Substitutions in an antibody Fv against a YopX domain protein

The target is a YopX protein domain-containing protein from Flavobacteriia.

Target sequence: MTLPDEKRFRLRKDERVVGYMRQLGKESYFFSKDSFWWTGRKIQYEQIDEWTGYFDKNRSPIYEWDIIHFKVDPDGQSEEGVVLWESNQKRFVIRKVREAIHFPFETDGLQLFDQRQLEVFSYLFINPELIDDLGLSDS

Starting Fv, with heavy and light chains each numbered sequentially: VH: EVQLVQSGAEVKKPGSSVKVSCKASGGTFSDSIINWVRQAPGQGLEWMGGILLEFGITNYAQKFQGRVTITADESTSTAYMELSSLRSEDTAVYFCARGPVVPPGDSYIWGQGTMVTVSS VL: QSVLTQPPSASGTPGLRVTISCSGSSSNSGDYIFNWYQHLPGTAPKLLIHSDNKRPSGVPDRFSGSKSGTSASLAISGLQSEDEADYYCAANDNRLKAKVFGGGTKLTVL

Predicted complex (target, then binder):
Amino acid sequence: MTLPDEKRFRLRKDERVVGYMRQLGKESYFFSKDSFWWTGRKIQYEQIDEWTGYFDKNRSPIYEWDIIHFKVDPDGQSEEGVVLWESNQKRFVIRKVREAIHFPFETDGLQLFDQRQLEVFSYLFINPELIDDLGLSDS
Amino acid sequence: EVQLVQSGAEVKKPGSSVKVSCKASGGTFSDSIINWVRQAPGQGLEWMGGILLEFGITNYAQKFQGRVTITADESTSTAYMELSSLRSEDTAVYFCARGPVVPPGDSYIWGQGTMVTVSS
Amino acid sequence: QSVLTQPPSASGTPGLRVTISCSGSSSNSGDYIFNWYQHLPGTAPKLLIHSDNKRPSGVPDRFSGSKSGTSASLAISGLQSEDEADYYCAANDNRLKAKVFGGGTKLTVL
């Protein structure tokens, strides 16, 4: 059962994933790296990546700082984008790797991408040159 | 109302396999953990393994690693446990149990149990 | 050998209080989160306590749980004859990557 107020996070120490957290209201629940084991205690971490609420074509959750293949047109060419939080609009977006073009996951409640159009294949936190190119190095 | 209904009792020969089903009715199937627990005659409860349904991630108790396979079919809201290379010691009642991932509770709804008898 | 140790039996008097202990291995320094199950012969187990001390809806408040370190306790106050059952503690063991059950305690109401 997916709860409406649940938030999910990937937990990192820099390039290393150390676990996951689900937050329901004021309560936080921590899980091992395989997502299966409730640890019963807080996992120490340095960064978090929030789950966008969306899955890719392999049923993998899409998190902030994922690098994905995506198709604007379902029958069109696959492109590469980085998943980022857009603070001024308070939403997750797909930023093209080589262009300053953003696509939200939804507009006015309408989902813009079917999960079959999305595929996680890498992560920003293991791509330091791209972090630098996007101006995210001192976050 | 949420319920788990398991397949019926089975009598098996040593060396064969058994596949027990566990069908959920009511409620949301996909954001759950399904665990399989057995109880041999005169013994306590023993965890065999489980599946995190949303991702299809499985984990098995070391004792059963290599002999147990847990799967699920979301379209029919049914989980399965298959135990191979059966021995007389595998005679037991097999339970499935469903609980939410968050808040973590191991299991709050149990199936009725499936008696599996292994005899020659 | 069970990772969680329970006394094999316990007895109590109707109307009074009984406690059932559950001890984790001293070699496991992790925090356990304990569940308790009631198991009546011929039926499915029933969840009594989750998250150490929380009761699911429909469980009477005379059942309570507590935790101290790697040990847990189930208390039953106002003991009734229908409380005669097997009681199991359970937890996730992160070292073993397994869910573990105690050996069970047969409660007799005298």
């Amino acid at each position: 059962m997916t709860l409406p107020d649940e938030k999910r996070f990937r937990l990192r120490k820099d390039e290393r994933v150390v676990g996951y957290m689900r937050q329901l209201g004021k309560e936080s629940y921590f899980f091992s790296k395989d997502s299966f084991w409730w640890t019963g205690r807080k996992i120490q971490y340095e960064q978090i990546d929030e789950w966008t609420g969306y899955f890719d074509k392999n049923r993998s959750p899409i998190y902030e700082w994922d690098i994905i293949h995506f198709k604007v047109d379902p029958d069109g060419q696959s492109e590469e984008g980085v998943v980022l939080w857009e603070s001024n609009q308070k939403r997750f977006v797909i930023r093209k790797v080589r262009e300053a073009i953003h696509f939200p996951f939804e507009t006015d409640g309408l989902q813009l991408f079917d999960q079959r159009q999305l595929e996680v294949f890498s992560y920003l936190f293991i791509n330091p040159e791209l972090i630098d190119d996007l101006g995210l190095s001192d976050s | 109302e949420v319920q788990l209904v398991q397949s019926g009792a089975e009598v098996k020969k040593p060396g064969s396999s058994v596949k027990v089903s566990c069908k959920a009715s009511g409620g949301t199937f996909s954001d759950s953990i399904i665990n399989w627990v057995r109880q041999a005659p005169g013994q306590g409860l023993e965890w065999m393994g489980g599946i995190l349904l949303e991702f299809g991630i499985t984990n098995y108790a070391q004792k059963f690693q290599g002999r147990v396979t847990i799967t699920a079919d979301e379209s029919t809201s049914t989980a399965y446990m298959e135990l191979s290379s059966l021995r007389s010691e595998d005679t037991a009642v097999y339970f499935c149990a469903r609980g939410p991932v968050v808040p973590p509770g191991d299991s709050y709804i149990w199936g009725q149990g499936t008696m599996v008898t292994v005899s020659s | 050998q069970s990772v969680l140790t329970q006394p094999p039996s316990a007895s109590g008097t109707p109307g009074l209080r009984v406690t059932i202990s559950c001890s984790g291995s001293s070699s496991n320094s992790g925090d356990y989160i304990f569940n308790w199950y009631q198991h009546l012969p011929g039926t499915a187990p029933k969840l009594l306590i989750h998250s150490d001390n929380k009761r699911p809806s429909g469980v009477p408040d005379r059942f309570s749980g507590s935790k101290s370190g790697t040990s847990a306790s189930l208390a039953i106050s106002g003991l009734q004859s229908e409380d005669e059952a097997d009681y199991y503690c359970a937890a996730n063991d992160n070292r073993l990557k397994a869910k573990v059950f105690g050996g069970g305690t047969k409660l007799t109401v005298l």

All structures and binding effects described here are predicted by computation, not measured.

(1) Heavy P103M, in CDR-H3, is disfavored by the calculation relative to the starting design. The proline rests against target Y29, whereas the methionine mutant cannot be placed reliably on the target. The rigid proline ring may help shape the loop. The starting Fv remains the working design.

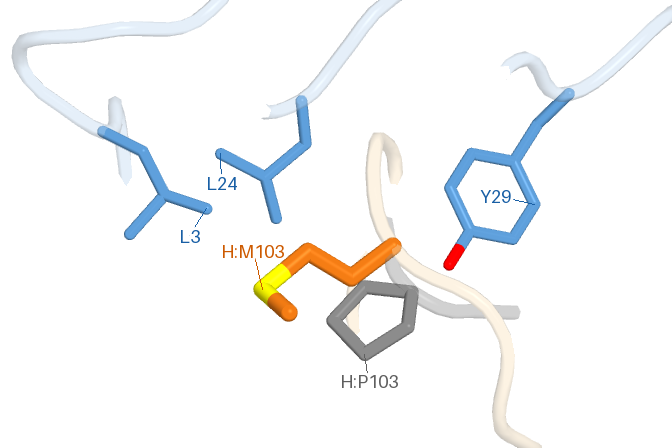
Heavy P103M overlaid on the earlier pose near target L3, L24 and Y29, with the old side chain gray, the new one orange and target residues blue. The close-ups each come from a single predicted structure, whose polar contacts are dashed; some don't hold up in repeat predictions, and the text doesn't count them.

(2) Light S51V, in CDR-L2, has a positive predicted effect. Serine only grazes target W38, while valine sits against it, probably offering the indole ring a better nonpolar partner. This mutant becomes the working design.

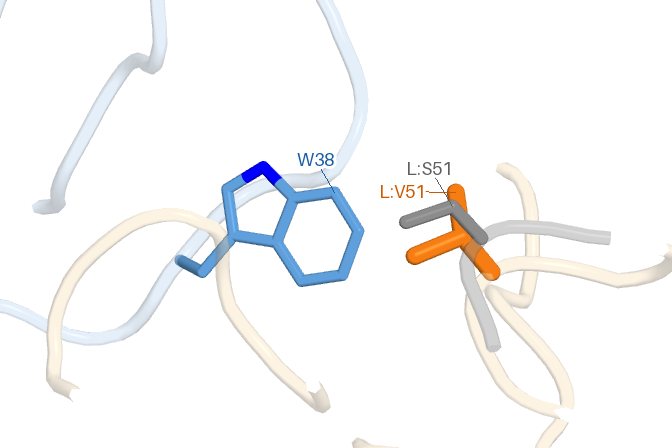
Light S51V beside target W38.

(3) Heavy D31S, in CDR-H1, is predicted to bind much more weakly than the working design. Aspartate forms a salt bridge with target R22, despite lying near the like charge of target E6. The mutant has no dependable binding geometry, which suggests that the bridge outweighs any repulsion.

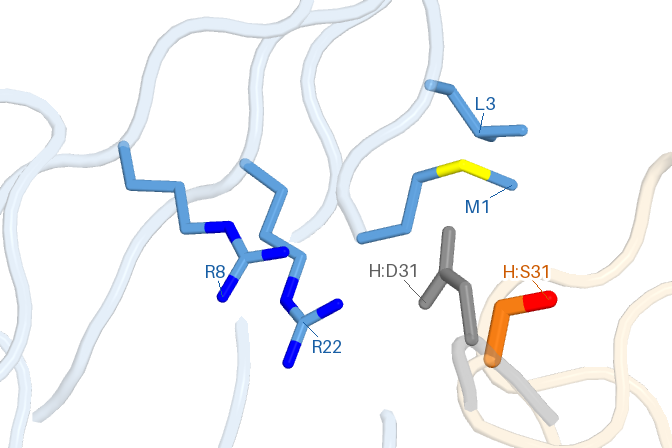
Heavy D31S with target M1, L3, R8 and R22.

(4) Heavy V101M and V102M, combined in CDR-H3, are strongly disfavored by the calculation. Both valines contact target R22 and F31, and heavy V102 also meets target Y29. With two methionines, the placement of the Fv is uncertain. Long, flexible side chains may fit poorly here, although neither substitution can be blamed individually.

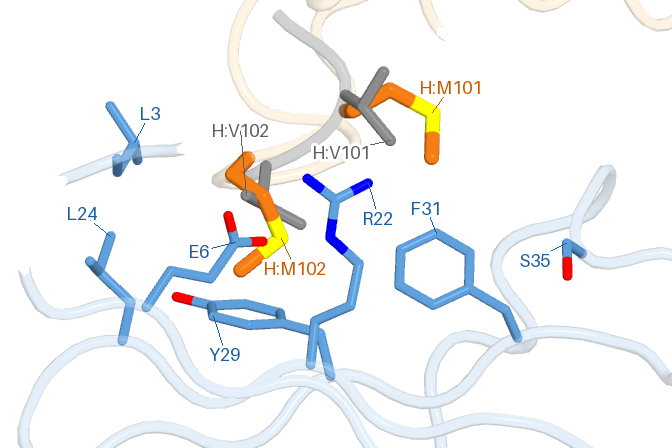
Heavy V101M and V102M among target L3, E6, R22, L24, Y29, F31 and S35.

(5) For heavy F55W, in CDR-H2, the predicted effect is negative. The phenylalanine lies against target F55 and P61, and tryptophan keeps both contacts while adding target S35. These contacts do not explain the loss, though the larger ring may be harder to accommodate.

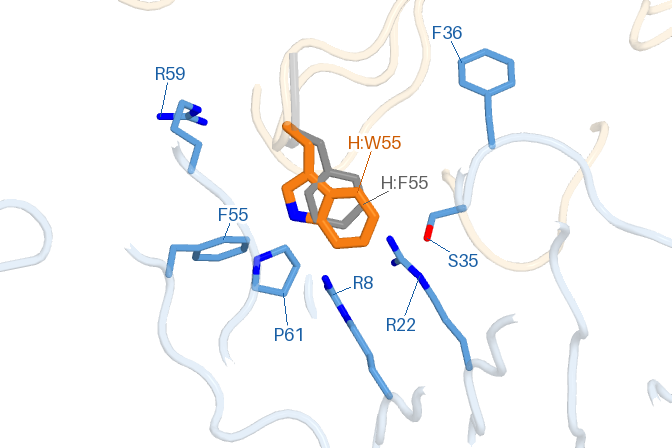
Heavy F55W with target R8, R22, S35, F36, F55, R59 and P61.

(6) Heavy F55Y is predicted to bind much more tightly. Tyrosine retains the contacts with target F55 and P61, reaches target S35 and forms a hydrogen bond to target R8. Since tryptophan also reaches that serine, the likely source of the gain is the hydroxyl, which adds a partner for arginine without enlarging the ring. The working design now includes heavy Y55.

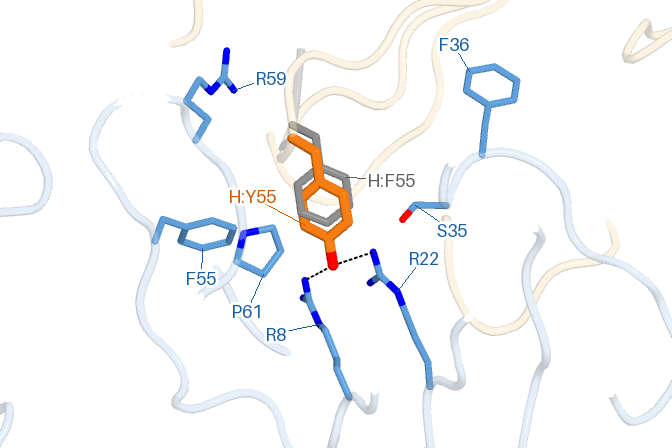
Heavy F55Y with target R8, R22, S35, F36, F55, R59 and P61.

(7) Heavy V102F is disfavored by the calculation. Valine contacts target R22, Y29 and F31, and phenylalanine exchanges the last of these for target L24. Heavy V101 also loses its contact with target R22, and heavy L52 with target S35, so the ring appears to unsettle other parts of the interface.

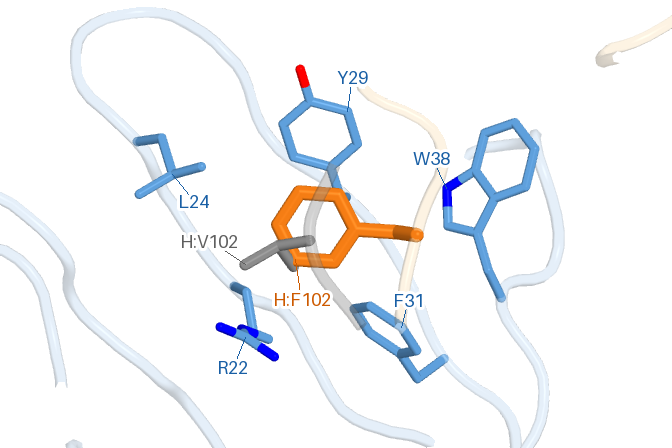
Heavy V102F with target R22, L24, Y29, F31 and W38, the earlier binder overlaid on the new pose.

(8) Heavy L52W, in CDR-H2, has a large negative predicted effect. Leucine fits against target S35 and F36, whereas tryptophan meets target F31 and F36. Heavy Y55 loses target S35, and light K99 replaces light K97 against target W37. Changes in both chains suggest that the bulky indole alters how the Fv is seated.

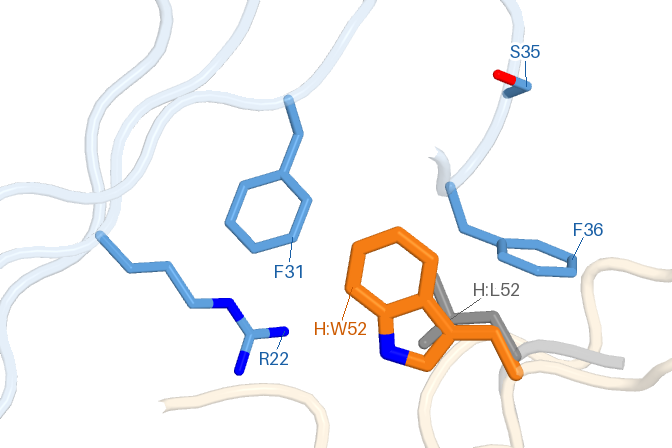
Heavy L52W beside target R22, F31, S35 and F36.

(9) Heavy G56N, in CDR-H2, together with heavy V102F, is predicted to bind far more weakly. Asparagine makes fuller contact with target R59 than glycine does. Phenylalanine keeps the valine's partners and adds target E6, but heavy L52 again loses target S35. The loss exceeds that of heavy V102F alone, hinting that the loop benefits from glycine's backbone freedom.

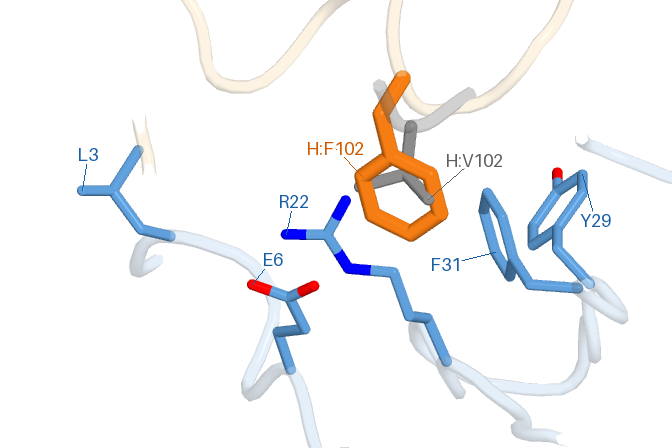
Heavy V102F in the double mutant, with target L3, E6, R22, Y29 and F31.

(10) Heavy E54Q, in CDR-H2, and light N94D, in CDR-L3, are jointly favored by the calculation. Glutamine replaces a salt bridge to target R8 with a hydrogen bond, keeping contact with target F55 but not target M1. Heavy D31 meanwhile gains a bridge to target R8. Light N94 has no stable contact, whereas the aspartate lies against target W37 and T39 and takes over from light D31 in bridging to target R41. Light R95 also comes near that arginine's like charge. The rearranged charge pairs may underlie the gain, but the two contributions cannot be separated. Both substitutions enter the working design.

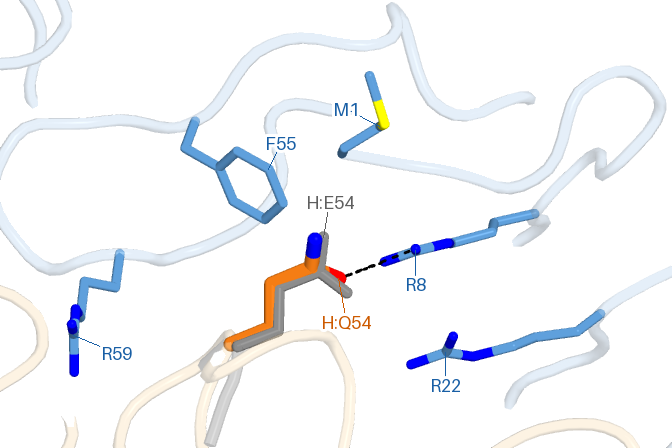
Heavy E54Q with target M1, R8, R22, F55 and R59.

(11) With heavy D31Q and V101Q, the predicted effect is strongly negative. Heavy Q31 offers only a hydrogen bond to target R22 in place of salt bridges to target R8 and R22. Heavy Q101 keeps target F31 but loses target R22, and the bridge from light D94 to target R41 disappears. Lost charge and lost nonpolar contact may both contribute.

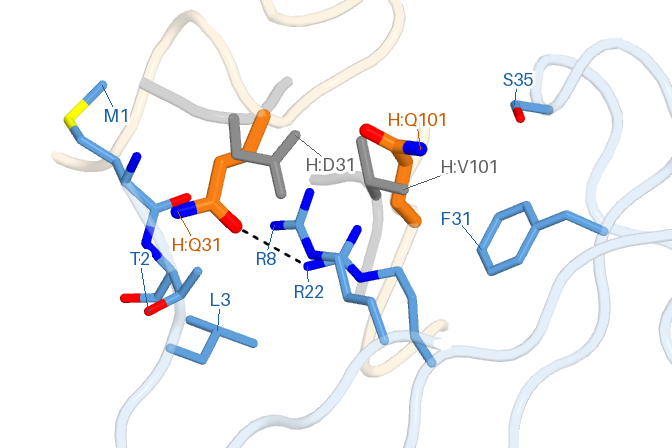
Heavy D31Q and V101Q among target M1, T2, L3, R8, R22, F31 and S35.

(12) Heavy I33F, in CDR-H1, paired with heavy P103Y, is heavily disfavored by the calculation. In the working design, the isoleucine just brushes target F36, and the proline target L24 and Y29. The mutant yields no trustworthy complex, so sparse contact need not mean room for aromatic rings. The share of each substitution is unknown.

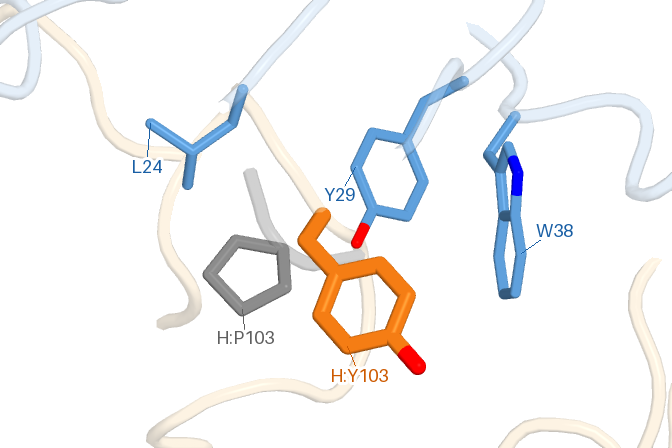
Heavy P103Y near target L24, Y29 and W38.

(13) Heavy L53A, in CDR-H2, is predicted to bind much more weakly. The backbone hydrogen bond to target R59 persists, while the salt bridge with target R41 passes from light D94 back to light D31. The local contacts leave the result unexplained; leucine may support the loop's conformation.

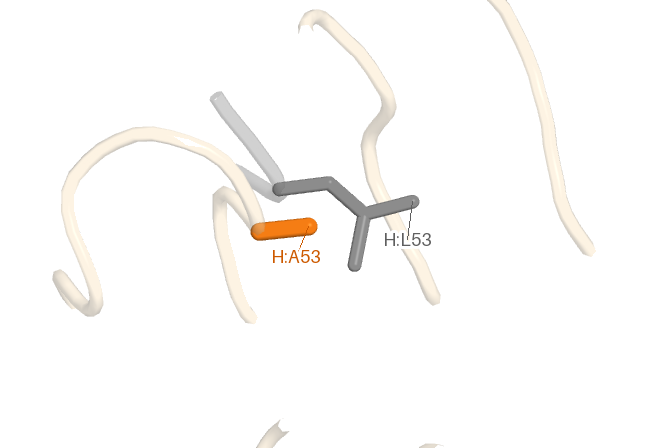
Heavy L53A, with no target residue near enough to be drawn.

(14) For heavy D31E, the predicted effect is large and negative. Like aspartate, glutamate bridges to target R8 and R22 and lies near target E6, so the contacts reveal no cause. Its extra methylene may strain the pairing or make the side chain costlier to hold in place.

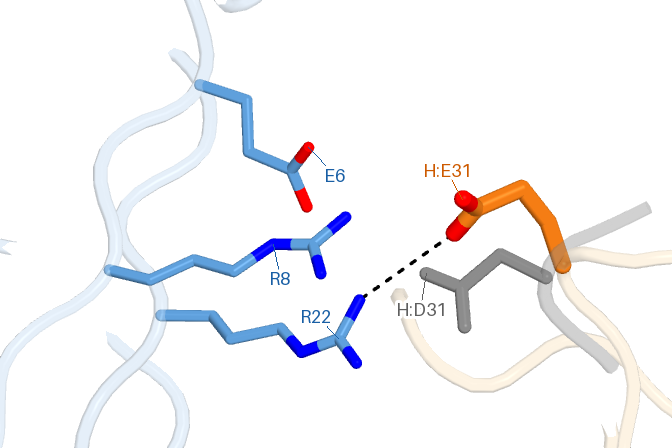
Heavy D31E beside target E6, R8 and R22.

(15) Heavy V102F, now made alone in the updated working design, is again predicted to bind more weakly. Phenylalanine preserves the contacts with target R22, Y29 and F31 and adds target E6. No lost contact accounts for this, but all the mutants at this position are consistent with a preference for a compact side chain.

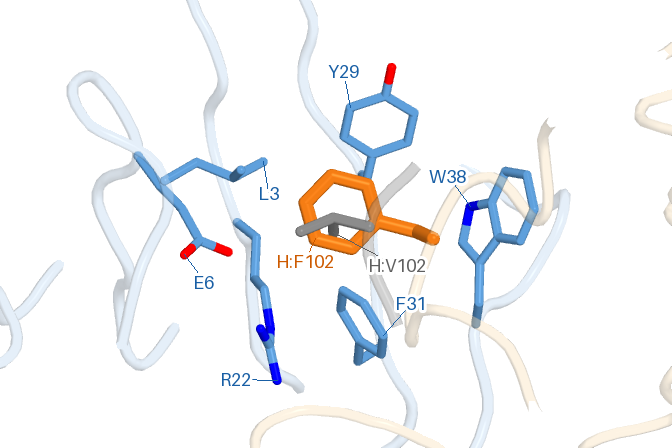
Heavy V102F with target L3, E6, R22, Y29, F31 and W38.

(16) Heavy D31A is strongly disfavored by the calculation. Alanine cannot form the salt bridges to target R8 and R22, and the mutant's position on the target is poorly defined. As with serine, any relief of repulsion from target E6 seems too small to compensate.

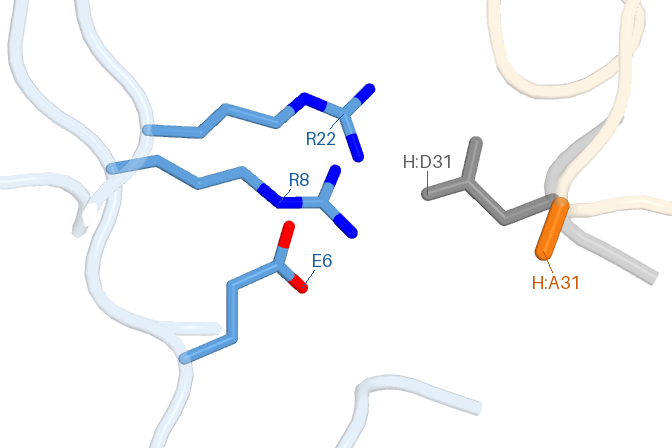
Heavy D31A overlaid on the earlier pose, with target E6, R8 and R22.

The best design overall is mutant 10, which carries heavy E54Q and F55Y with light S51V and N94D. It is predicted to bind much more tightly than the starting Fv, and its interface is modelled with confidence.

Final sequence: VH: EVQLVQSGAEVKKPGSSVKVSCKASGGTFSDSIINWVRQAPGQGLEWMGGILLQYGITNYAQKFQGRVTITADESTSTAYMELSSLRSEDTAVYFCARGPVVPPGDSYIWGQGTMVTVSS VL: QSVLTQPPSASGTPGLRVTISCSGSSSNSGDYIFNWYQHLPGTAPKLLIHVDNKRPSGVPDRFSGSKSGTSASLAISGLQSEDEADYYCAANDDRLKAKVFGGGTKLTVL

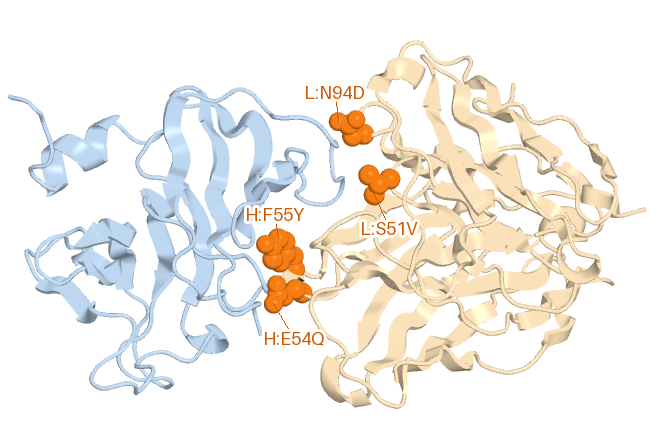
The final complex, with the target pale blue, the binder pale orange and side chains that differ from the start as orange spheres.

Against this target, the predictions favor closely fitted polar partners for the arginines. Target R8 and R22 are best served by aspartate at heavy 31, where even glutamate does poorly, and by tyrosine at heavy 55, which hydrogen-bonds to both in the final model while resting against target S35, F55 and P61. Glutamine at heavy 54 and aspartate at light 94, facing target R8 and R41 respectively, are supported as a pair.

The target's aromatic residues are predicted to suit nonpolar side chains of modest size: leucine at heavy 52 against target F36, valines at heavy 101 and 102 across target F31 and Y29, and valine at light 51 against target W38. Heavy W47, N59 and P104 and light I33, N92 and K97 complete the contacts around target W37 and W38, although alternatives there are untested.

The calculations argue against neutralizing or lengthening heavy D31, putting tryptophan at heavy 52 or 55, enlarging heavy V102 or P103, and trimming heavy L53. Additional contact alone is a poor guide, since several bulkier side chains touch more of the target yet are predicted to bind more weakly.